Interviewer: The target is an XRE-family helix-turn-helix transcriptional regulator from Micrococcales. Its surface mixes arginines with small nonpolar patches, so how does a minibinder satisfy both charge and shape?

Target: MPNRLAFRANALRDAREKAGLTQTQLARLIGVAGGERVSRWELGSSTPRAATIGKLAKALGIRVVDLLDGVDGAADLRLLRLEAGYDSRETARRAHLAAATYIRWEAGAFRKMPHDADLTPLASVLGVRLAELKEALEVSRSRRESAD

Starting binder: MSSSSKTRRERRREAAREIAAEGSSEERAFLLQAVAAIFRSRDLEDARRRYRELLERSSEEIRRDWGISALDVLLEELFEDYDEDESIESLFRR

Here is the predicted structure of the unmutated complex.
């Protein structure tokens, strides 16, 4: 099975209601088509994509991990990206990386830790310290070695 | 109300081009073939099988860099409007 974090539909509803927002108001804040999409997320009948989870967390003043189940141990690169609220292609673009390079890194497919000069823009895009990014890359590589 | 919108197919083609835009000639060719294999697949199991077959025909460098863990990231990018109400298998029919 893919190693993906599960979305907490009830946590979304609780956070939205605590913020005093209707489903339609939340949809407008994060730029999605309508309150019906938010309703489906809250019922658990659909799951928002990774970048949308980040937007939800920011709009609601909560952490991305508050909307996810299965967050155990240290963060991998995917979780750092979710916290930043970007898709993988936009992350790569902002960090001046080829999309394929970013995809390999998030998949843990690198032999040696990339050079600090290549990682520093990515750390800035993700809003983390370089050391934290390196730790996340090690987690991603470890999970790939277990899965592959 | 919404500004311009693209079809799902157009978004997938744009994603494929961006993913395969840079890299060695071999890496780009692999990625275009992988995306084509994914889009021809009937379901997720079929996509994994076709991807594995493509890896078997590829160099050791490609197999090392683009193993099954990379397929999971590729699928996320190619199916950006992923809807959990639909099984991931149903997304292949679109």
């Amino acid at each position: 099975m893919p190693n993906r974090l599960a979305f907490r539909a009830n946590a979304l509803r609780d956070a939205r209601e605590k913020a005093g927002l209707t489903q339609t108001q939340l949809a407008r804040l994060i730029g999605v088509a309508g309150g019906e999409r938010v309703s489906r997320w809250e019922l658990g009948s659909s799951t928002p994509r990774a970048a949308t989870i980040g937007k939800l967390a920011k709009a609601l003043g909560i952490r991305v991990v508050d909307l996810l189940d299965g967050v155990d141990g240290a963060a991998d690169l995917r979780l750092l990206r979710l916290e930043a609220g970007y898709d993988s292609r936009e992350t790569a673009r902002r960090a001046h990386l080829a999309a394929a390079t970013y995809i390999r890194w998030e998949a843990g497919a690198f032999r040696k830790m990339p050079h600090d000069a290549d990682l520093t823009p990515l750390a800035s895009v993700l809003g983390v310290r370089l050391a934290e990014l390196k730790e996340a890359l090690e987690v991603s590589r470890s999970r790939r070695e277990s899965a592959d | 109300m919404s500004s311009s919108s693209k079809t799902r197919r157009e978004r997938r083609r744009e994603a494929a081009r961006e993913i395969a835009a840079e890299g060695s000639s071999e890496e780009r060719a692999f990625l275009l073939q992988a995306v084509a294999a994914i889009f021809r697949s009937r379901d997720l199991e079929d996509a994994r099988r076709r991807y594995r077959e493509l890896l078997e025909r590829s160099s050791e460098e490609i197999r090392r860099d683009w193993g099954i863990s990379a397929l999971d990231v590729l699928l996320e990018e190619l199916f950006e409007d992923y809807d959990e109400d639909e099984s991931i298998e149903s997304l292949f029919r679109r």

Designer: It begins with acidic side chains near the arginines, and W66 and V73 against the target helix carrying I103. Every structure and outcome here is computed, not measured.

Interviewer: Is this binder improved by E84D?

Designer: It appears so, with a large predicted gain. The binder's loop glutamate only grazes target S46 and T47. Aspartate rests against target W41, hydrogen-bonds to T52 and forms a salt bridge with target R49. The shorter side chain probably lets the loop settle closer. This becomes the incumbent, the best design so far.

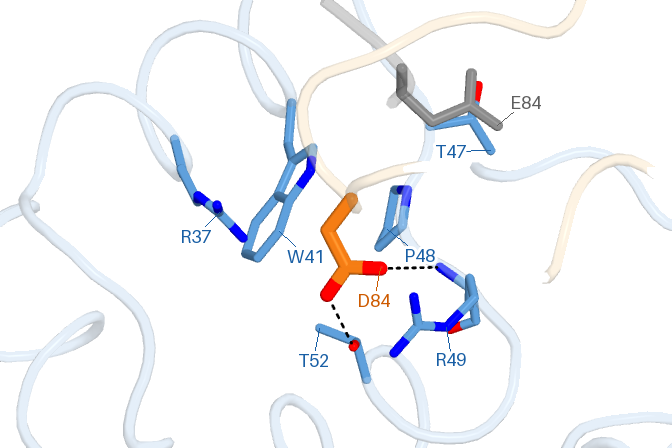
E84D near target W41, R49 and T52, with the old binder overlaid on the new pose, the old side chain gray, the new orange and target residues blue. The close-ups each come from a single predicted structure, whose polar contacts are dashed; the text follows the consensus of the predictions, so the two can differ.

Interviewer: Up, down or flat: how does D72E affect binding?

Designer: Flat, in the prediction. D72, in the binder's fifth helix, touches target M1, while glutamate finds no lasting partner. That contact seems dispensable, and the incumbent stays.

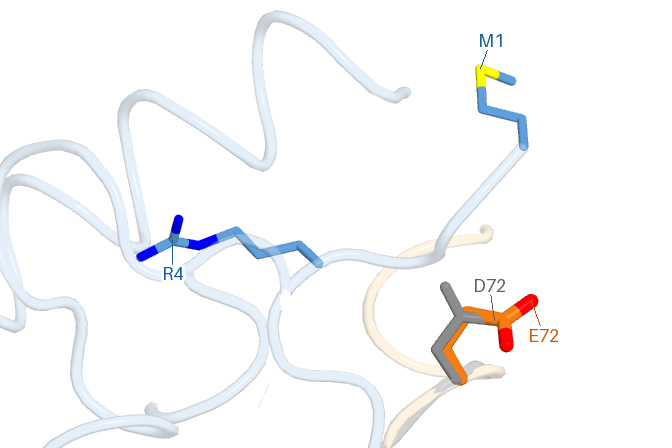
D72E near target M1 and R4.

Interviewer: Does D85T favour or disfavour binding?

Designer: It strongly disfavours predicted binding. The binder's loop aspartate lies against target R37 and pairs with R40. Threonine only brushes the surface, and losing the charge beside two arginines is a likely cause.

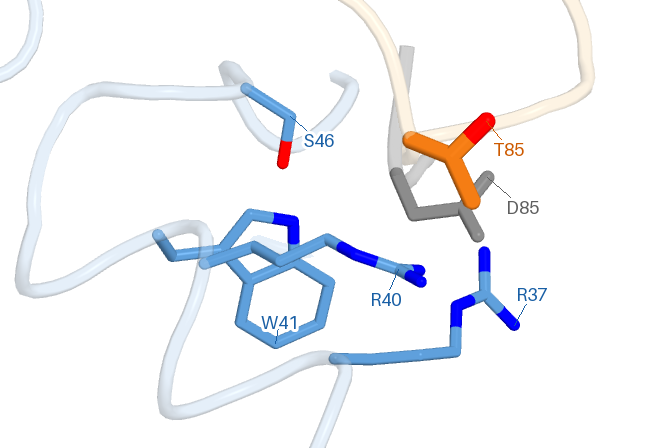
D85T near target R37, R40 and S46.

Interviewer: What does I19L do to affinity?

Designer: Predicted affinity decreases. In the binder's first helix, isoleucine skims target A99, A100 and I103, whereas leucine settles against A99. The contacts don't explain the loss.

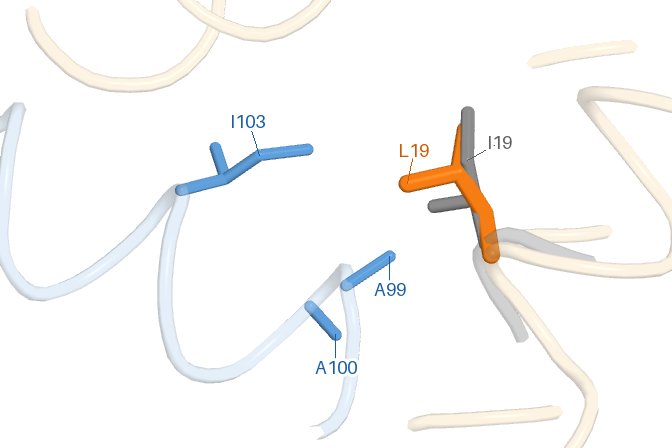
I19L near target A99, A100 and I103.

Interviewer: Would the binder bind better or worse after I68A?

Designer: Much worse, by the prediction. I68, in the binder's fifth helix, hardly reaches target D148, and alanine has no steady contact. Binder D65 and S69 also lose their packing against target R104 and R144, so the isoleucine may brace its neighbours.

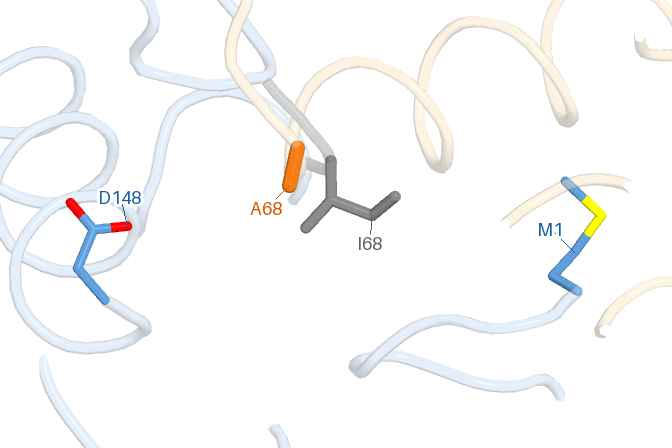
I68A near target M1 and D148.

Interviewer: Does R49E, on the binder, improve it?

Designer: It appears not; predicted binding is about the same. Neither side chain at this third-helix position holds a target contact. Binder D85 loses target R37 and R40 while D84 gains contacts, perhaps an even trade. The edit is not kept.

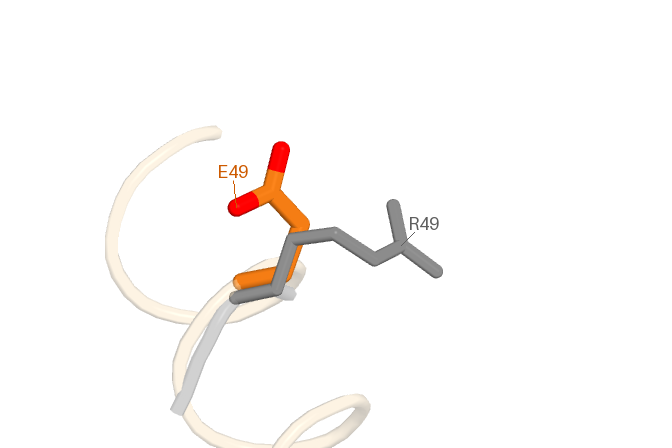
Binder edit R49E, with no target residue close enough to draw.

Interviewer: Is the next step, D65L, up, down or flat?

Designer: Far down, as modelled. Both side chains, in the binder's fourth helix, lie against target R104, so packing doesn't explain it. An acid may simply suit an arginine's surroundings better than a hydrocarbon does, even without a salt bridge.

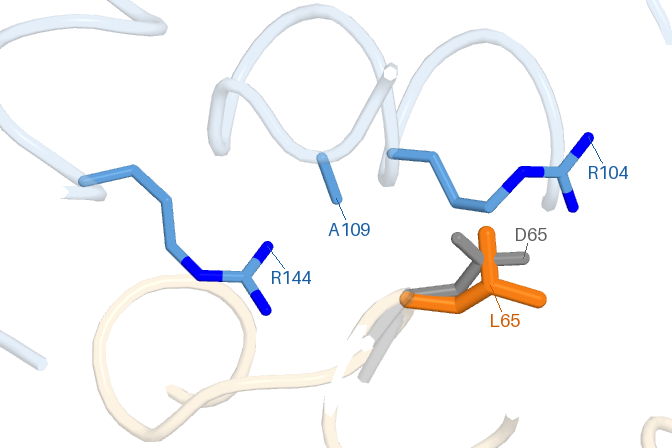
D65L near target R104, A109 and R144.

Interviewer: Does E80G favour binding?

Designer: It heavily disfavours it in the model. Despite the like charge of target D87 nearby, the binder's glutamate hydrogen-bonds to the backbone of target S88 and R89. Glycine loses those bonds and may also loosen the fifth helix.

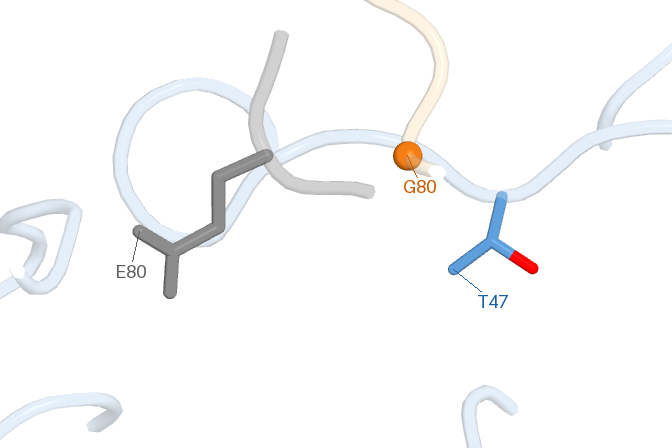
E80G near target T47, with the old binder overlaid on the new pose.

Interviewer: How does affinity respond to R48M?

Designer: Predicted affinity falls sharply. This third-helix binder arginine only grazes target M1, too little to explain the drop. With methionine, binder S69, V73 and E77 each lose a contact, which suggests an indirect effect.

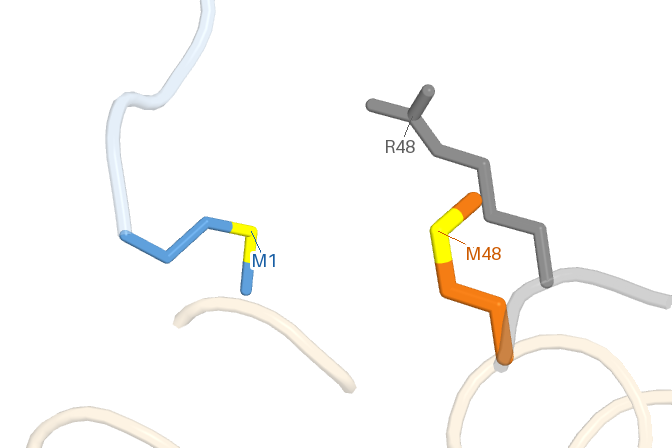
R48M near target M1.

Interviewer: Better or worse after D72Y?

Designer: Far worse, apparently: the prediction cannot place the binder reliably, so there are no new contacts to interpret. Since glutamate is tolerated even without touching target M1, the trouble may be tyrosine's bulk or the missing charge.

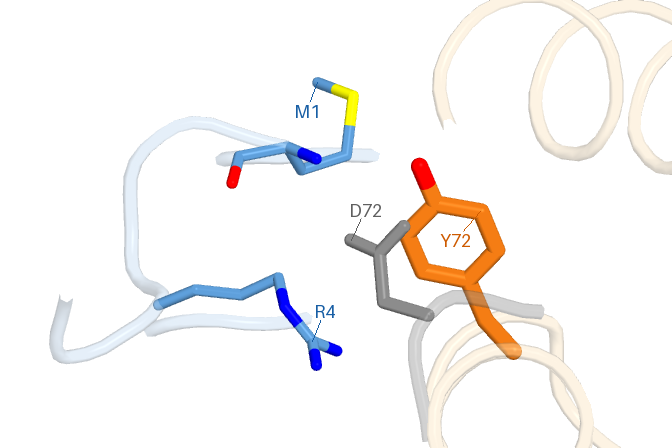
D72Y near target M1 and R4, with the variant overlaid on the earlier pose.

Interviewer: Is the binder improved by I68N?

Designer: It appears not; predicted binding worsens greatly. Asparagine skims target D148 as isoleucine does, but binder S69 loses a hydrogen bond to D148 and finds the backbone of target A107. Together with alanine, this suggests that a large nonpolar residue here positions its neighbours.

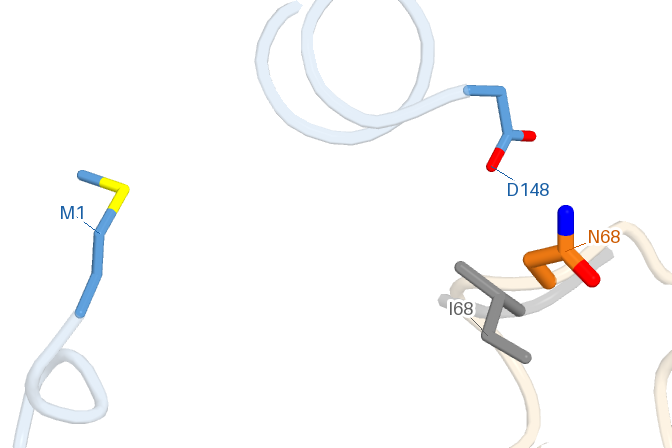
I68N near target M1 and D148.

Interviewer: Up, down or flat for D85Y?

Designer: Down by a wide margin, in the prediction. Tyrosine gives up target R37 and R40 and only brushes S46 and T47. Small and large neutral replacements both fare poorly, which points to the binder's charge at this position.

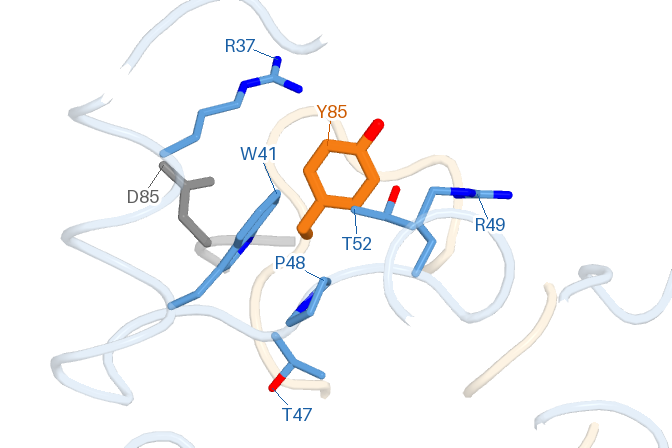
D85Y near target R37, W41 and T47, with the old binder overlaid on the new pose.

Interviewer: Does E77F favour or disfavour binding?

Designer: It favours predicted binding. The glutamate, in the binder's fifth helix, pairs with target R89 and touches I103. Phenylalanine packs against S88, R89, A99 and I103, while binder E80 takes over the salt bridge to R89. The ring plausibly covers a nonpolar patch without leaving the arginine unpaired. The incumbent now carries E84D+E77F.

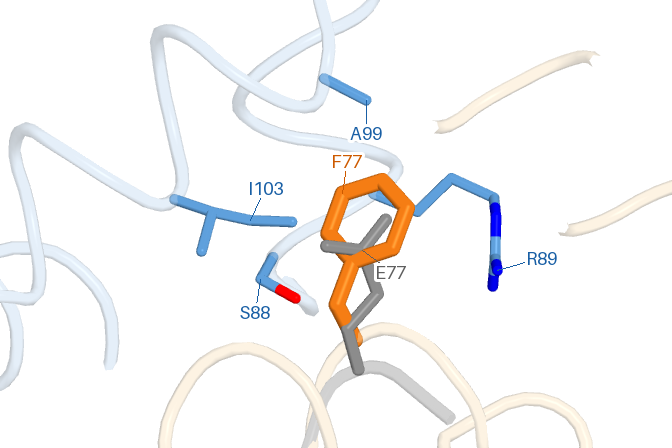
E77F among target S88, R89, A99 and I103.

Interviewer: What is the effect of F77I on affinity?

Designer: A large predicted decrease. Isoleucine still touches target S88, R89 and I103, but loses A99 and the backbone hydrogen bond to R89. Binder E80 loses its salt bridge too. Being nonpolar seems insufficient: glutamate pairs with the arginine, phenylalanine spans the patch, and isoleucine does neither.

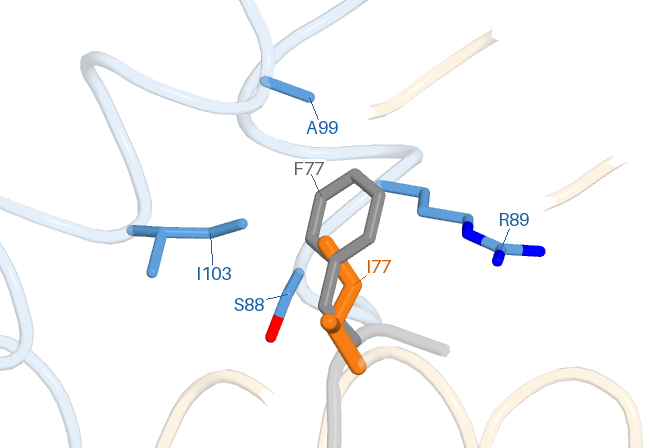
F77I among target S88, R89, A99 and I103.

Interviewer: Would it bind better or worse after L78D?

Designer: Neither; predicted binding is similar. The binder's fifth-helix leucine hardly meets target R89. Aspartate pairs with target R49 but sits near the negative D87. The pose shifts and binder F77 loses some contacts, so gains and losses may cancel. The incumbent stands.

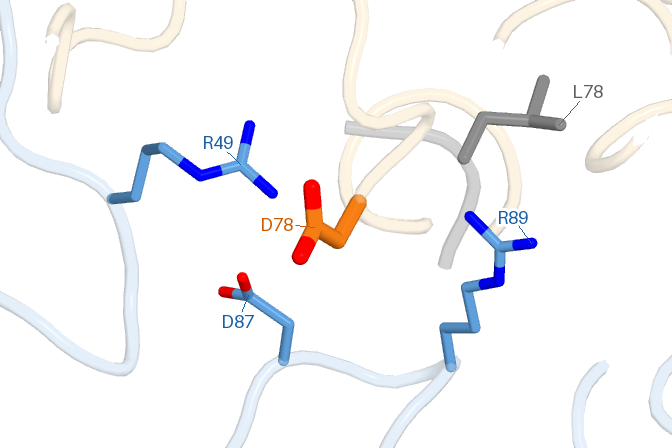
L78D near target R49, D87 and R89, with the old binder overlaid on the new pose.

Interviewer: Does S90A improve the binder?

Designer: It appears not; the prediction hardly changes, and serine stays. Neither residue, in the binder's sixth helix, holds a target contact. Binder D85 lets go of target R40 while D83 gains contacts, so that salt bridge seems replaceable when the loop finds other partners.

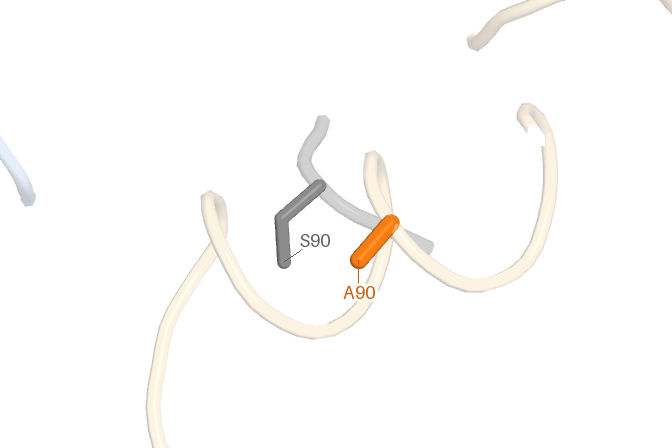
S90A, with the old binder overlaid on the new pose and no target residue close enough to draw.

Interviewer: Is E86D up, down or flat?

Designer: Flat, as computed. The binder's loop glutamate has no steady partner, and aspartate merely grazes target T47. Shortening an acid seems to do little when it brings no firm contact.

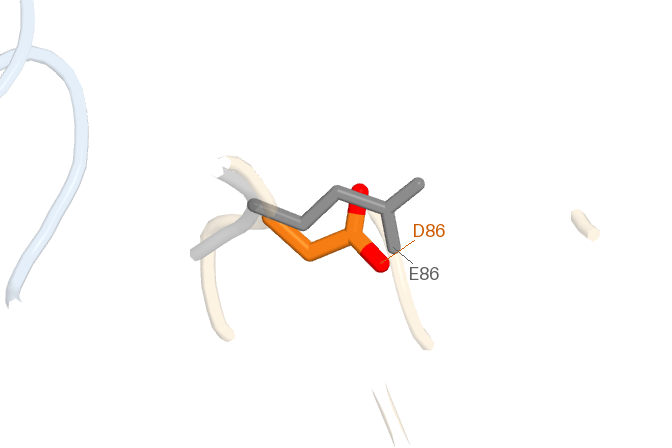
E86D, with no target residue close enough to draw.

Interviewer: Which design comes out best overall?

Designer: The one carrying E84D+E77F. It is predicted to bind far better than the start, and its modelled interface is confident.

Final binder: MSSSSKTRRERRREAAREIAAEGSSEERAFLLQAVAAIFRSRDLEDARRRYRELLERSSEEIRRDWGISALDVLLEFLFEDYDDDESIESLFRR

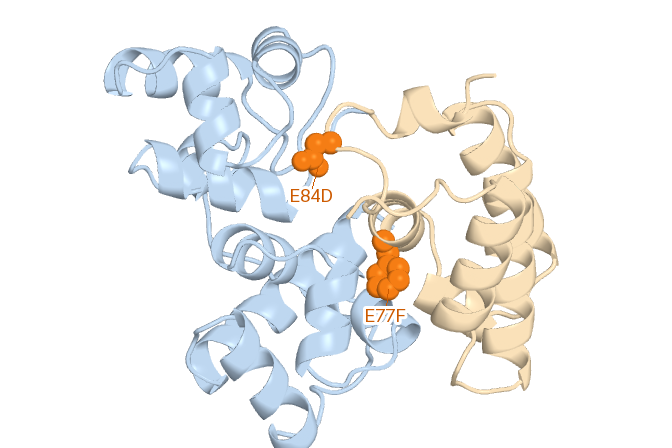
The final complex, with the target pale blue, the binder pale orange and the changed side chains as orange spheres.

Interviewer: So what does this target want from a binder?

Designer: The predictions favour a nonpolar centre flanked by acids. At binder position 77 they prefer an aromatic ring across target S88, R89, A99 and I103. Binder W66, V73 and L74 also cover I103, though no step tests them. Binder E80 supplies hydrogen bonds and a partner for target R89. In the binder's loop, they favour a short acid at 84, against target W41 and T52, and an aspartate at 85, facing R37 and R40.

They also favour keeping binder D65 and an acid at 72, along with I19, R48 and I68, which matter more than their light contacts suggest. They argue against neutralising the acids at 65, 80 and 85, putting tyrosine at 72, shrinking 68 or using isoleucine at 77. A new salt bridge alone need not improve predicted binding, because what the neighbouring residues gain or lose seems to count as well.